Substitutions in an antibody Fv against FabZ

The starting design is an antibody Fv with no reliably predicted position on its target, the bacterial 3-hydroxyacyl-[acyl-carrier-protein] dehydratase FabZ. Every structure and outcome here is computed, not measured in a laboratory.

Target sequence: MANSLNSIEICEIMDLLPHRYPFLLVDRVTDYEVEKSISAYKNITINEPCFTGHFPGQPIFPGVLILEALAQAAGVLGFKSMGASDKLYLFAGVDKARFKRPVVPGDRLQLDVEIIKERRGIWKFSGIASVDGDEVCVAEFMCAMRDM

Starting design: VH: QVQLVESGGGVVRPGRSLRLSCAASGFTFSDYGMNWVRQAPGKGLEWVAYINKESDNKYYRDSVKGRFTISRDDSKNTLYLQMNSLRTEDTAVYYCARETPVPVNPTWFTQVMGVWGLGTTVTVSS VL: DIVMTQSPLSLSVTPGEPASISCRSSQSLQKPLGPLRLDWYLQKPGHSPQLLIYLASKRFSGVPDRFSGSGSGTEYTLKISRVEAEDVGVYYCMQNLRNVKTFGQGTKLEIK

Predicted structure:
């Protein structure tokens, strides 16, 4: 199974996405299929800058950053699907978001995204974030494609 | 009515080239991705190539990579397969097949090969 | 590439009796998210292929309800509850999980 996967390492992710520390939230793509789906992850460490404020004495990865991580994985899929080094995906909306349990330092945040549909340059995705096989976040979200 | 008609098949010697065409009618051709699927005499179906509606993603089976080129001309409602360096194992009936949106659920659609042409025969023999 | 293996490769059925065709993939077709991208085709003698079942279990437009599909992971099944003479032909499974699509070898269905 691993030998048929379309993986992307961090240097190529940085070529595809404009995001940088502390707002780049995808460490590795483990598989993707152009115009269909992407699987990626982010390792959640004690060194995340958000933990200084969220929360002092009790580090919990913010739910909104889980959504951002899902959107960044969708962005990698979009750039691979469109050949779009000269385009940006901008976050346009979130539907049906649910946060099912906390994400903490030491967790590997698995990110799975599927393309639901596209119309008029608006892309809709379904996303699931999970830790150790348990869903921690589910959402549908929309990105608008813009030229850079 | 929705229709796909292939043409350009024929008998050629190994190493030569052919260009297949697939003429589309009865639908907005530019809205759909397209496939080529072939079937050698007495054998099963074999997917050959795909092109998306924007023409910016193309995929090929390994045995034809570097020899075959899929393309489309949306102004002529026509799909093409340029077949270079033909081999005897390329002998087959070639079908074009259109992507067709189908529901996963009421708000989610995916693509299947729901519309097929009649096929055109390519024979590569010495 | 994902290899699709069908069994049996040939099947003779008395009209009115059920038929069952199996398809195995070399890799799971399940993802944590998204549908099971396994489709079934029928090619009647002298005709182009036609889609029967998509996403493992959904009937395509115009397909009689005697056709049903099921499966998960690496194992998929097409069933015909009561075979009719018009069902003669070759049945193919196909994975569309990857953009490089692959068919099974085919199962020829004949009437006894």
């Amino acid at each position: 199974m691993a030998n048929s996967l379309n993986s992307i390492e961090i240097c190529e992710i940085m070529d595809l996405l404009p995001h940088r520390y502390p707002f780049l939230l995808v460490d590795r793509v483990t598989d993707y299929e152009v115009e269909k789906s992407i699987s990626a992850y982010k390792n959640i460490t004690i060194n995340e800058p958000c933990f200084t404020g969220h929360f002092p004495g009790q580090p919990i990865f913010p739910g909104v950053l889980i959504l951002e991580a899902l959107a960044q994985a969708a962005g990698v899929l979009g750039f691979k699907s469109m050949g779009a080094s000269d385009k940006l995906y901008l976050f346009a909306g979130v539907d049906k978001a649910r946060f099912k349990r906390p994400v903490v330092p030491g967790d590997r945040l698995q990110l799975d995204v599927e393309i639901i549909k596209e119309r008029r340059g608006i892309w809709k995705f379904s996303g699931i974030a999970s830790v150790d096989g348990d869903e921690v976040c589910v959402a549908e979200f929309m990105c608008a494609m813009r030229d850079m | 009515q929705v229709q796909l008609v292939e043409s350009g098949g024929g008998v050629v010697r190994p190493g030569r080239s052919l260009r297949l065409s697939c003429a589309a009618s009865g639908f907005t051709f530019s809205d759909y991705g397209m496939n080529w699927v072939r079937q050698a005499p007495g054998k099963g179906l074999e997917w050959v190539a795909y092109i998306n509606k924007e023409s910016d993603n193309k995929y090929y089976r390994d045995s034809v990579k570097g020899r075959f080129t899929i393309s489309r001309d949306d102004s002529k409602n026509t799909l093409y397969l340029q077949m270079n360096s033909l081999r005897t194992e390329d002998t087959a009936v070639y079908y074009c097949a259109r992507e067709t949106p189908v529901p996963v659920n009421p708000t989610w659609f995916t693509q299947v090969m729901g519309v097929w042409g009649l096929g055109t025969t390519v024979t590569v023999s010495s | 590439d994902i290899v699709m293996t069908q069994s049996p490769l040939s099947l003779s059925v008395t009209p009115g009796e059920p038929a069952s065709i199996s398809c195995r993939s070399s890799q799971s077709l399940q993802k944590p998210l998204g549908p099971l991208r396994l489709d079934w085709y029928l090619q009647k003698p002298g005709h182009s292929p036609q889609l029967l079942i998509y996403l493992a279990s959904k009937r395509f437009s115009g397909v009689p309800d005697r056709f049903s599909g099921s499966g998960s992971g690496t194992e998929y099944t097409l069933k015909i509850s009561r075979v009719e003479a018009e069902d003669v032909g070759v049945y193919y499974c196909m994975q569309n999980l990857r953009n490089v699509k692959t068919f099974g070898q085919g199962t020829k269905l004949e009437i006894k």

HC and LC denote the binder's heavy and light chains, each numbered sequentially rather than by an antibody scheme. Each round makes a substitution in the running best, initially the starting design.

Round 1. LC p.Pro32Tyr modifies CDR-L1, and predicted affinity for the target falls. A large aromatic side chain replaces a ring that restrains the backbone, but neither version is placed reliably enough for contacts to explain the loss.

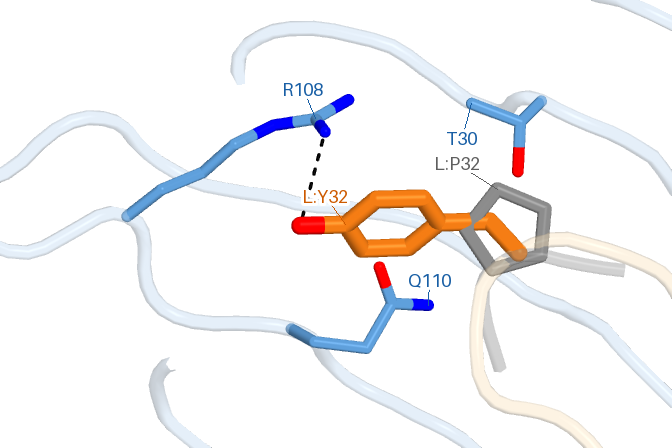
LC p.Pro32Tyr near target Thr30, Arg108 and Gln110, with the old binder overlaid on the new pose (old side chain gray, new orange, target residues blue). The close-ups each come from a single predicted structure, whose polar contacts are dashed; a bond that most other predictions lack is treated as absent in the text.

Round 2. The LC p.Ser28Trp variant, set against the running best, is a weaker predicted binder. This CDR-L1 position goes from small and polar to bulky and aromatic, with no dependable interface to interpret before or after.

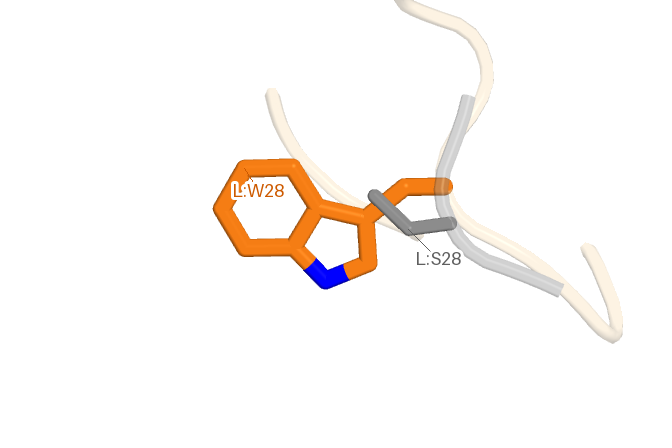
LC p.Ser28Trp, with no target residue close enough to draw.

Round 3. Given HC p.Tyr59Asp in CDR-H2, modelled binding drops. Trading an aromatic ring for a short carboxylate may remove packing surface, although both poses are too uncertain to show it.

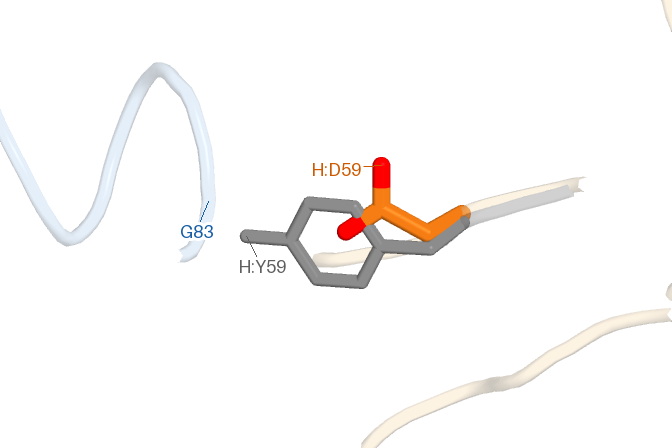
HC p.Tyr59Asp near target Gly83, with the old binder overlaid on the new pose.

Round 4. The LC p.Pro32His variant is expected to bind less tightly than the running best. Its placement is also unresolved. Since histidine and tyrosine both lose here, CDR-L1 may benefit from proline's compact, rigid ring.

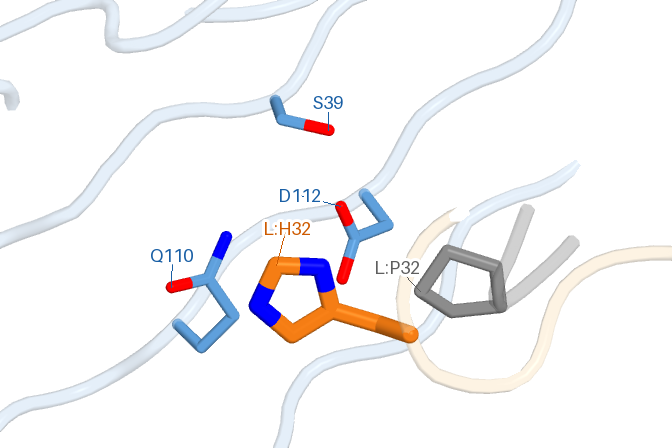
LC p.Pro32His with target Ser39, Gln110 and Asp112.

Round 5. LC p.Gly34Tyr alters CDR-L1, and computed affinity falls. Glycine permits backbone turns that tyrosine disfavors, but without a settled pose that explanation is conjecture.

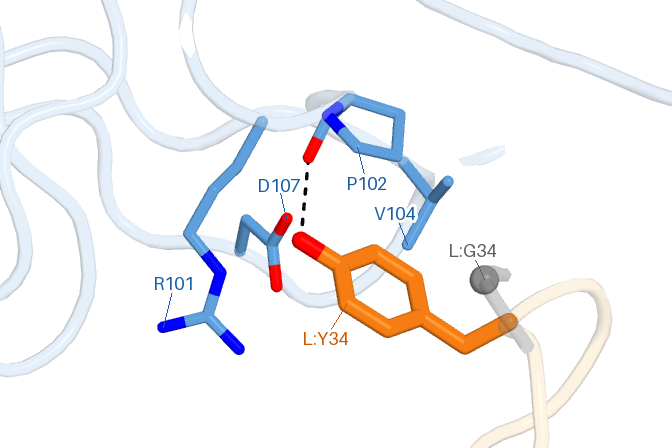
LC p.Gly34Tyr near target Arg101, Pro102, Val104 and Asp107, with the old binder overlaid on the new pose.

Round 6. Compared with the running best, the LC p.Arg98Asn variant is a weaker predicted binder. CDR-L3 gives up a long, positive side chain for a short, neutral one, and no trustworthy contacts reveal the consequence.

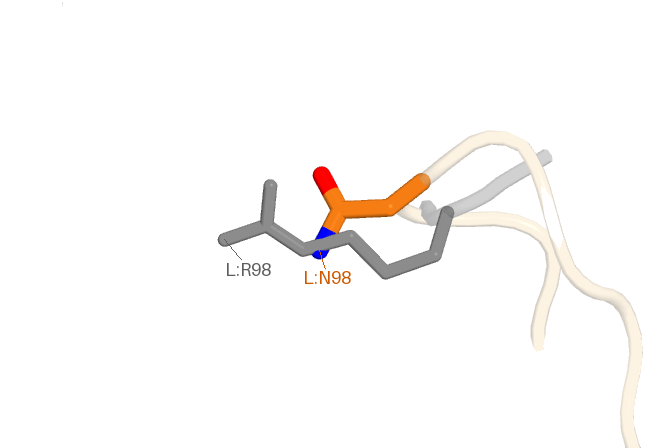
LC p.Arg98Asn, with the old binder overlaid on the new pose and no target residue within drawing range.

Round 7. With LC p.Arg37Asn, predicted binding drops. CDR-L1 loses a positive charge, but neither version docks convincingly, so the cause is unclear. The starting design remains the running best.

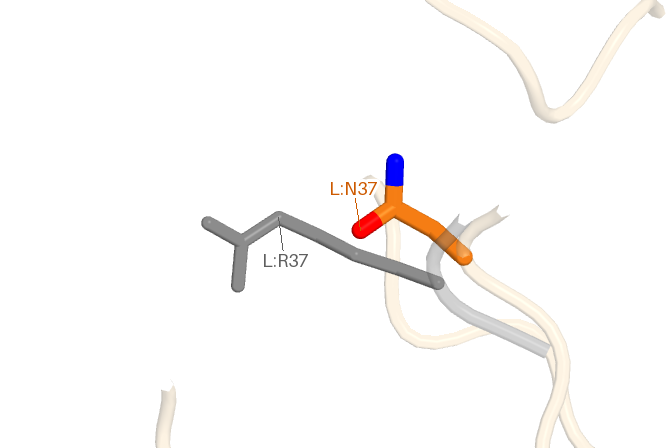
LC p.Arg37Asn, with the old binder overlaid on the new pose and no target residue near enough to show.

Round 8. The HC p.Asp56Asn variant is predicted to bind more tightly than the running best. The Fv now has a defined pose, in which this CDR-H2 asparagine hydrogen bonds to the backbone of Met82 in a target helix. An amide can donate a hydrogen bond where a similarly sized carboxylate can only accept, which plausibly suits the backbone there. The substitution is carried forward.

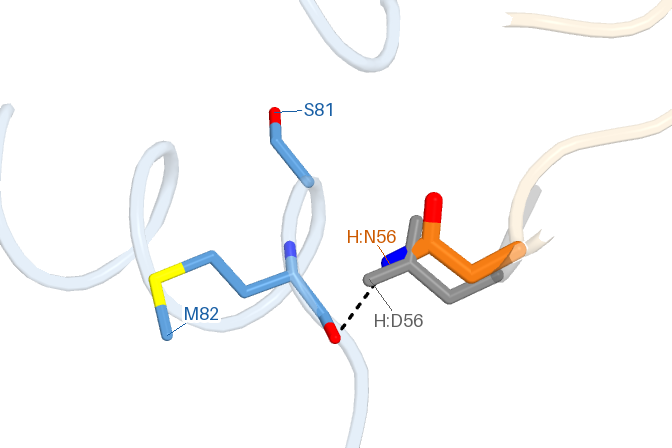
HC p.Asp56Asn with target Ser81 and Met82.

Round 9. LC p.Arg98Phe changes CDR-L3, and predicted affinity falls sharply. In the running best, the arginine forms salt bridges with Asp31 and Glu33 on a target strand and lies against that glutamate. With phenylalanine, the pose becomes uncertain again. This acidic patch probably needs a positive partner, for which aromatic bulk is no replacement.

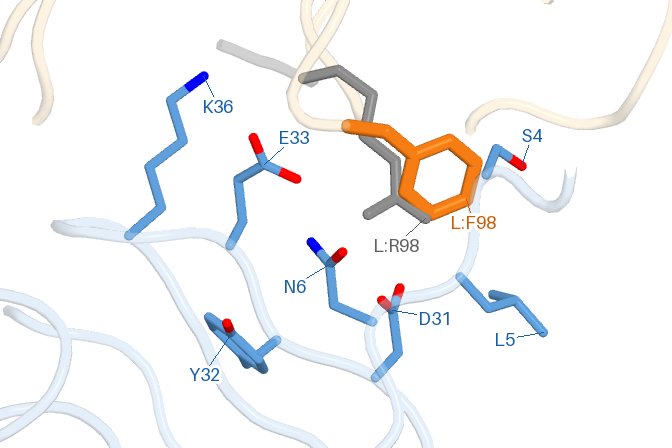
LC p.Arg98Phe with target residues including Asp31, Tyr32, Glu33 and Lys36.

Round 10. The HC p.Phe109Glu variant, set against the running best, is a roughly equivalent predicted binder. The CDR-H3 phenylalanine only grazes target Ile116, whereas glutamate rests against target Lys117 and forms a salt bridge with target Arg119. Target Lys36 also gains a hydrogen bond from the LC Arg98 backbone and is no longer close to the like charge of LC Arg37. The cost of stripping water from a carboxylate may offset these gains. Phenylalanine stays.

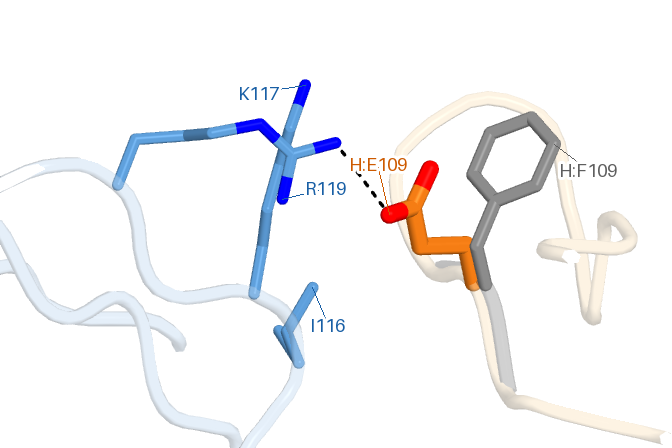
HC p.Phe109Glu with target Ile116, Lys117 and Arg119.

Round 11. Given HC p.Gly33Lys in CDR-H1, modelled binding rises. Glycine makes no persistent contact, while lysine reaches Glu35 in a target loop and forms a salt bridge. Elsewhere, a close approach between the negative charges of HC Glu54 and target Glu35 disappears, and HC Phe109 gains a backbone-to-backbone hydrogen bond with target Ile116. Better charge matching is the likely benefit, and the lysine joins HC Asn56 in the running best.

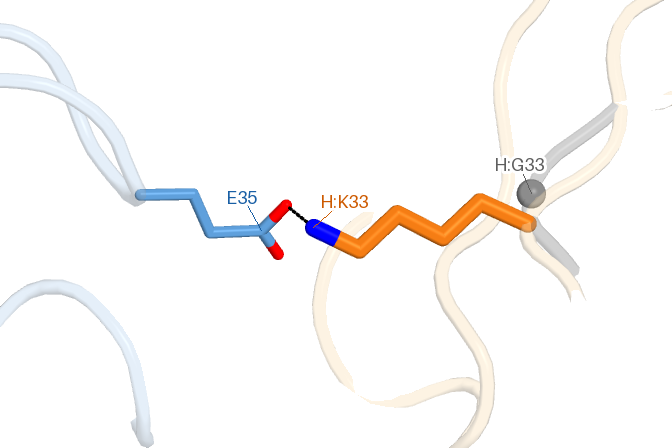
HC p.Gly33Lys with target Glu35.

Round 12. The LC p.Arg98Gln variant is expected to bind far less tightly than the running best. Arginine pairs with target Asp31 and Glu33, and its backbone hydrogen bonds to target Lys36. Glutamine leaves the Fv without a reliable placement. Asparagine, phenylalanine and glutamine all lose here, suggesting that neither polarity nor size replaces arginine's charge and reach.

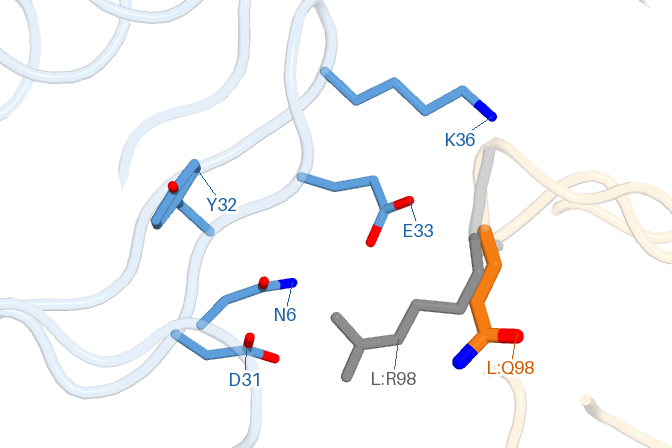
LC p.Arg98Gln with target Asn6, Asp31, Tyr32, Glu33 and Lys36.

Round 13. LC p.Asn96Asp modifies CDR-L3, and computed affinity falls. Asparagine hydrogen bonds to target Lys36 through both backbone and side chain. Aspartate keeps the backbone bond and turns the other into a salt bridge, so the contacts alone do not explain the loss. Added negative charge may be unwelcome on a target surface already rich in acidic residues.

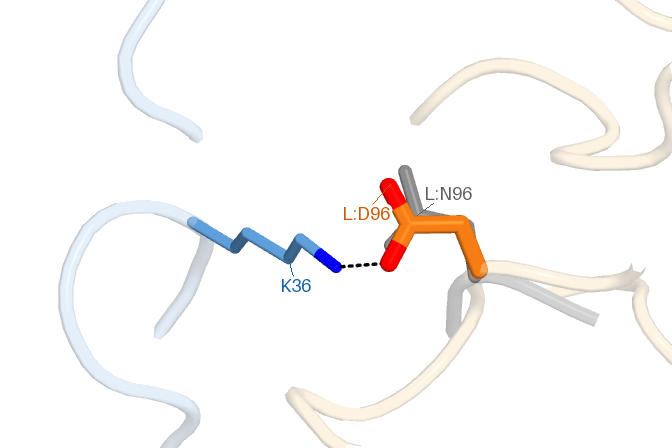
LC p.Asn96Asp with target Lys36.

Round 14. Beside the running best, the LC p.Pro35Ser variant is a weaker predicted binder. Both side chains merely brush target Glu114. However, LC Leu33 loses its packing against target Val113 and Gly127, and LC Asn99 loses a hydrogen bond to target Lys36. Proline probably acts indirectly, holding CDR-L1 in a shape that presents its neighbors to the target strands.

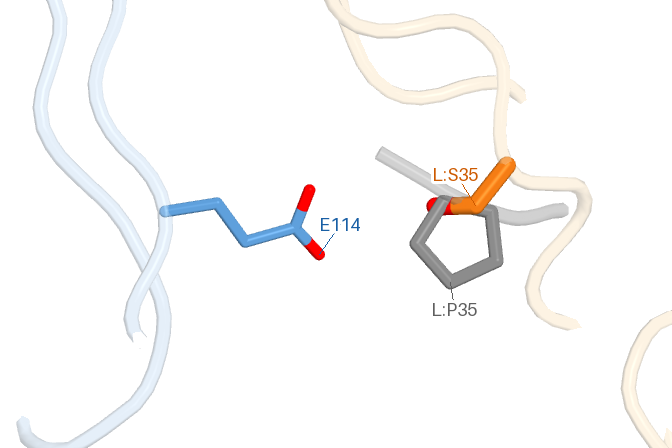
LC p.Pro35Ser with target Glu114.

Round 15. With HC p.Thr107Phe in CDR-H3, predicted binding drops steeply. Threonine lightly contacts target Lys96, Ile116, Lys124 and Glu140, and phenylalanine keeps all but the last. So small a difference hardly accounts for the drop, though a large nonpolar ring may fit poorly among these mostly charged residues.

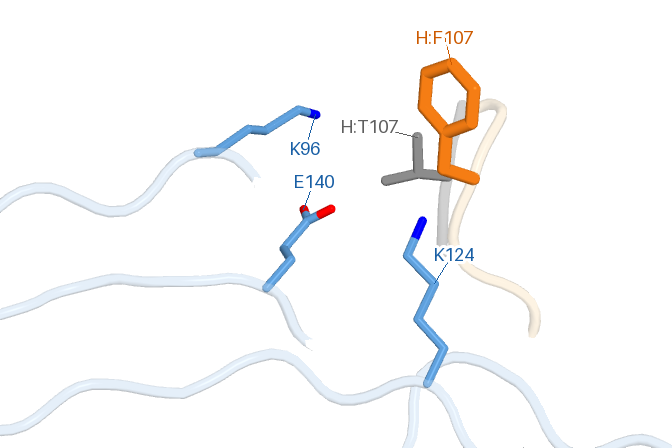
HC p.Thr107Phe with target Lys96, Lys124 and Glu140.

Round 16. The LC p.Lys31Ser variant is predicted to bind far more tightly than the running best. The CDR-L1 lysine hydrogen bonds to target Ser37, whereas serine bonds to target Glu114. LC Pro32 now settles against both of those target residues, and HC Lys33 gains a salt bridge with target Glu118. In exchange, HC Trp108 loses packing against target Ser126, LC Leu33 loses packing against target Val113, and LC Asn99 loses its hydrogen bond to target Lys36. The shorter side chain appears to let the Fv seat itself better, and it is kept.

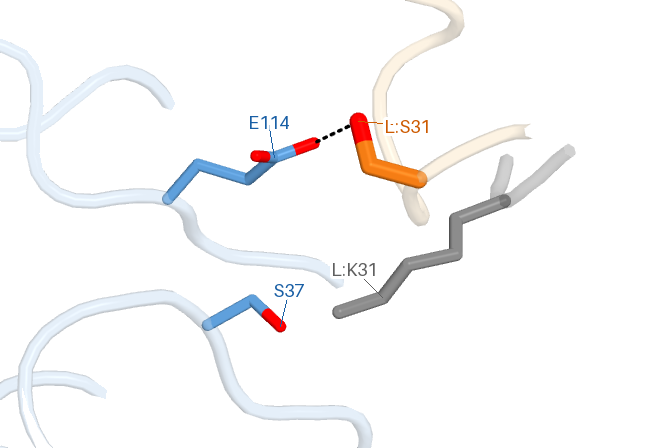
LC p.Lys31Ser with target Ser37 and Glu114.

The best design overall combines HC p.Asp56Asn, HC p.Gly33Lys and LC p.Lys31Ser. It has a confidently modelled interface and far better predicted binding than the starting design.

Final design: VH: QVQLVESGGGVVRPGRSLRLSCAASGFTFSDYKMNWVRQAPGKGLEWVAYINKESNNKYYRDSVKGRFTISRDDSKNTLYLQMNSLRTEDTAVYYCARETPVPVNPTWFTQVMGVWGLGTTVTVSS VL: DIVMTQSPLSLSVTPGEPASISCRSSQSLQSPLGPLRLDWYLQKPGHSPQLLIYLASKRFSGVPDRFSGSGSGTEYTLKISRVEAEDVGVYYCMQNLRNVKTFGQGTKLEIK

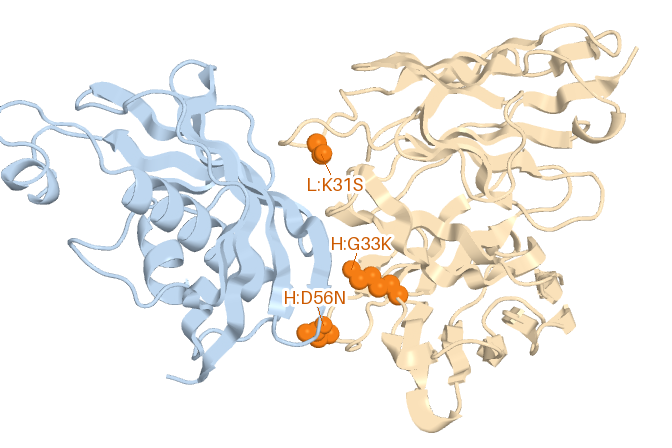
The final complex, with the target pale blue, the binder pale orange and side chains that differ from the start as orange spheres.

Against this face of FabZ, the predictions favor long, positive side chains that reach acidic residues: LC Arg98 for target Asp31 and Glu33, HC Lys33 for target Glu35 and Glu118, and LC Arg37 for target Glu114. They favor compact, neutral hydrogen-bonding residues elsewhere: LC Ser31 for target Glu114, HC Asn56 for the target Met82 backbone, LC Asn96 for target Lys36, and HC Thr107, which bonds to target Lys96 and Glu140 in the final model. Packing comes from HC Tyr59 on target Val34, HC Trp108 on target Glu114 and Ile116, and LC Pro32 and Leu33 around target Asp112 and Glu114.

The predictions disfavor neutral replacements for either arginine, aspartate at HC 56, HC 59 or LC 96, aromatic bulk at HC 107 or LC 28, and replacing the prolines or glycine of CDR-L1. An extra salt bridge does not by itself raise predicted affinity, so each charge is best judged together with its surroundings.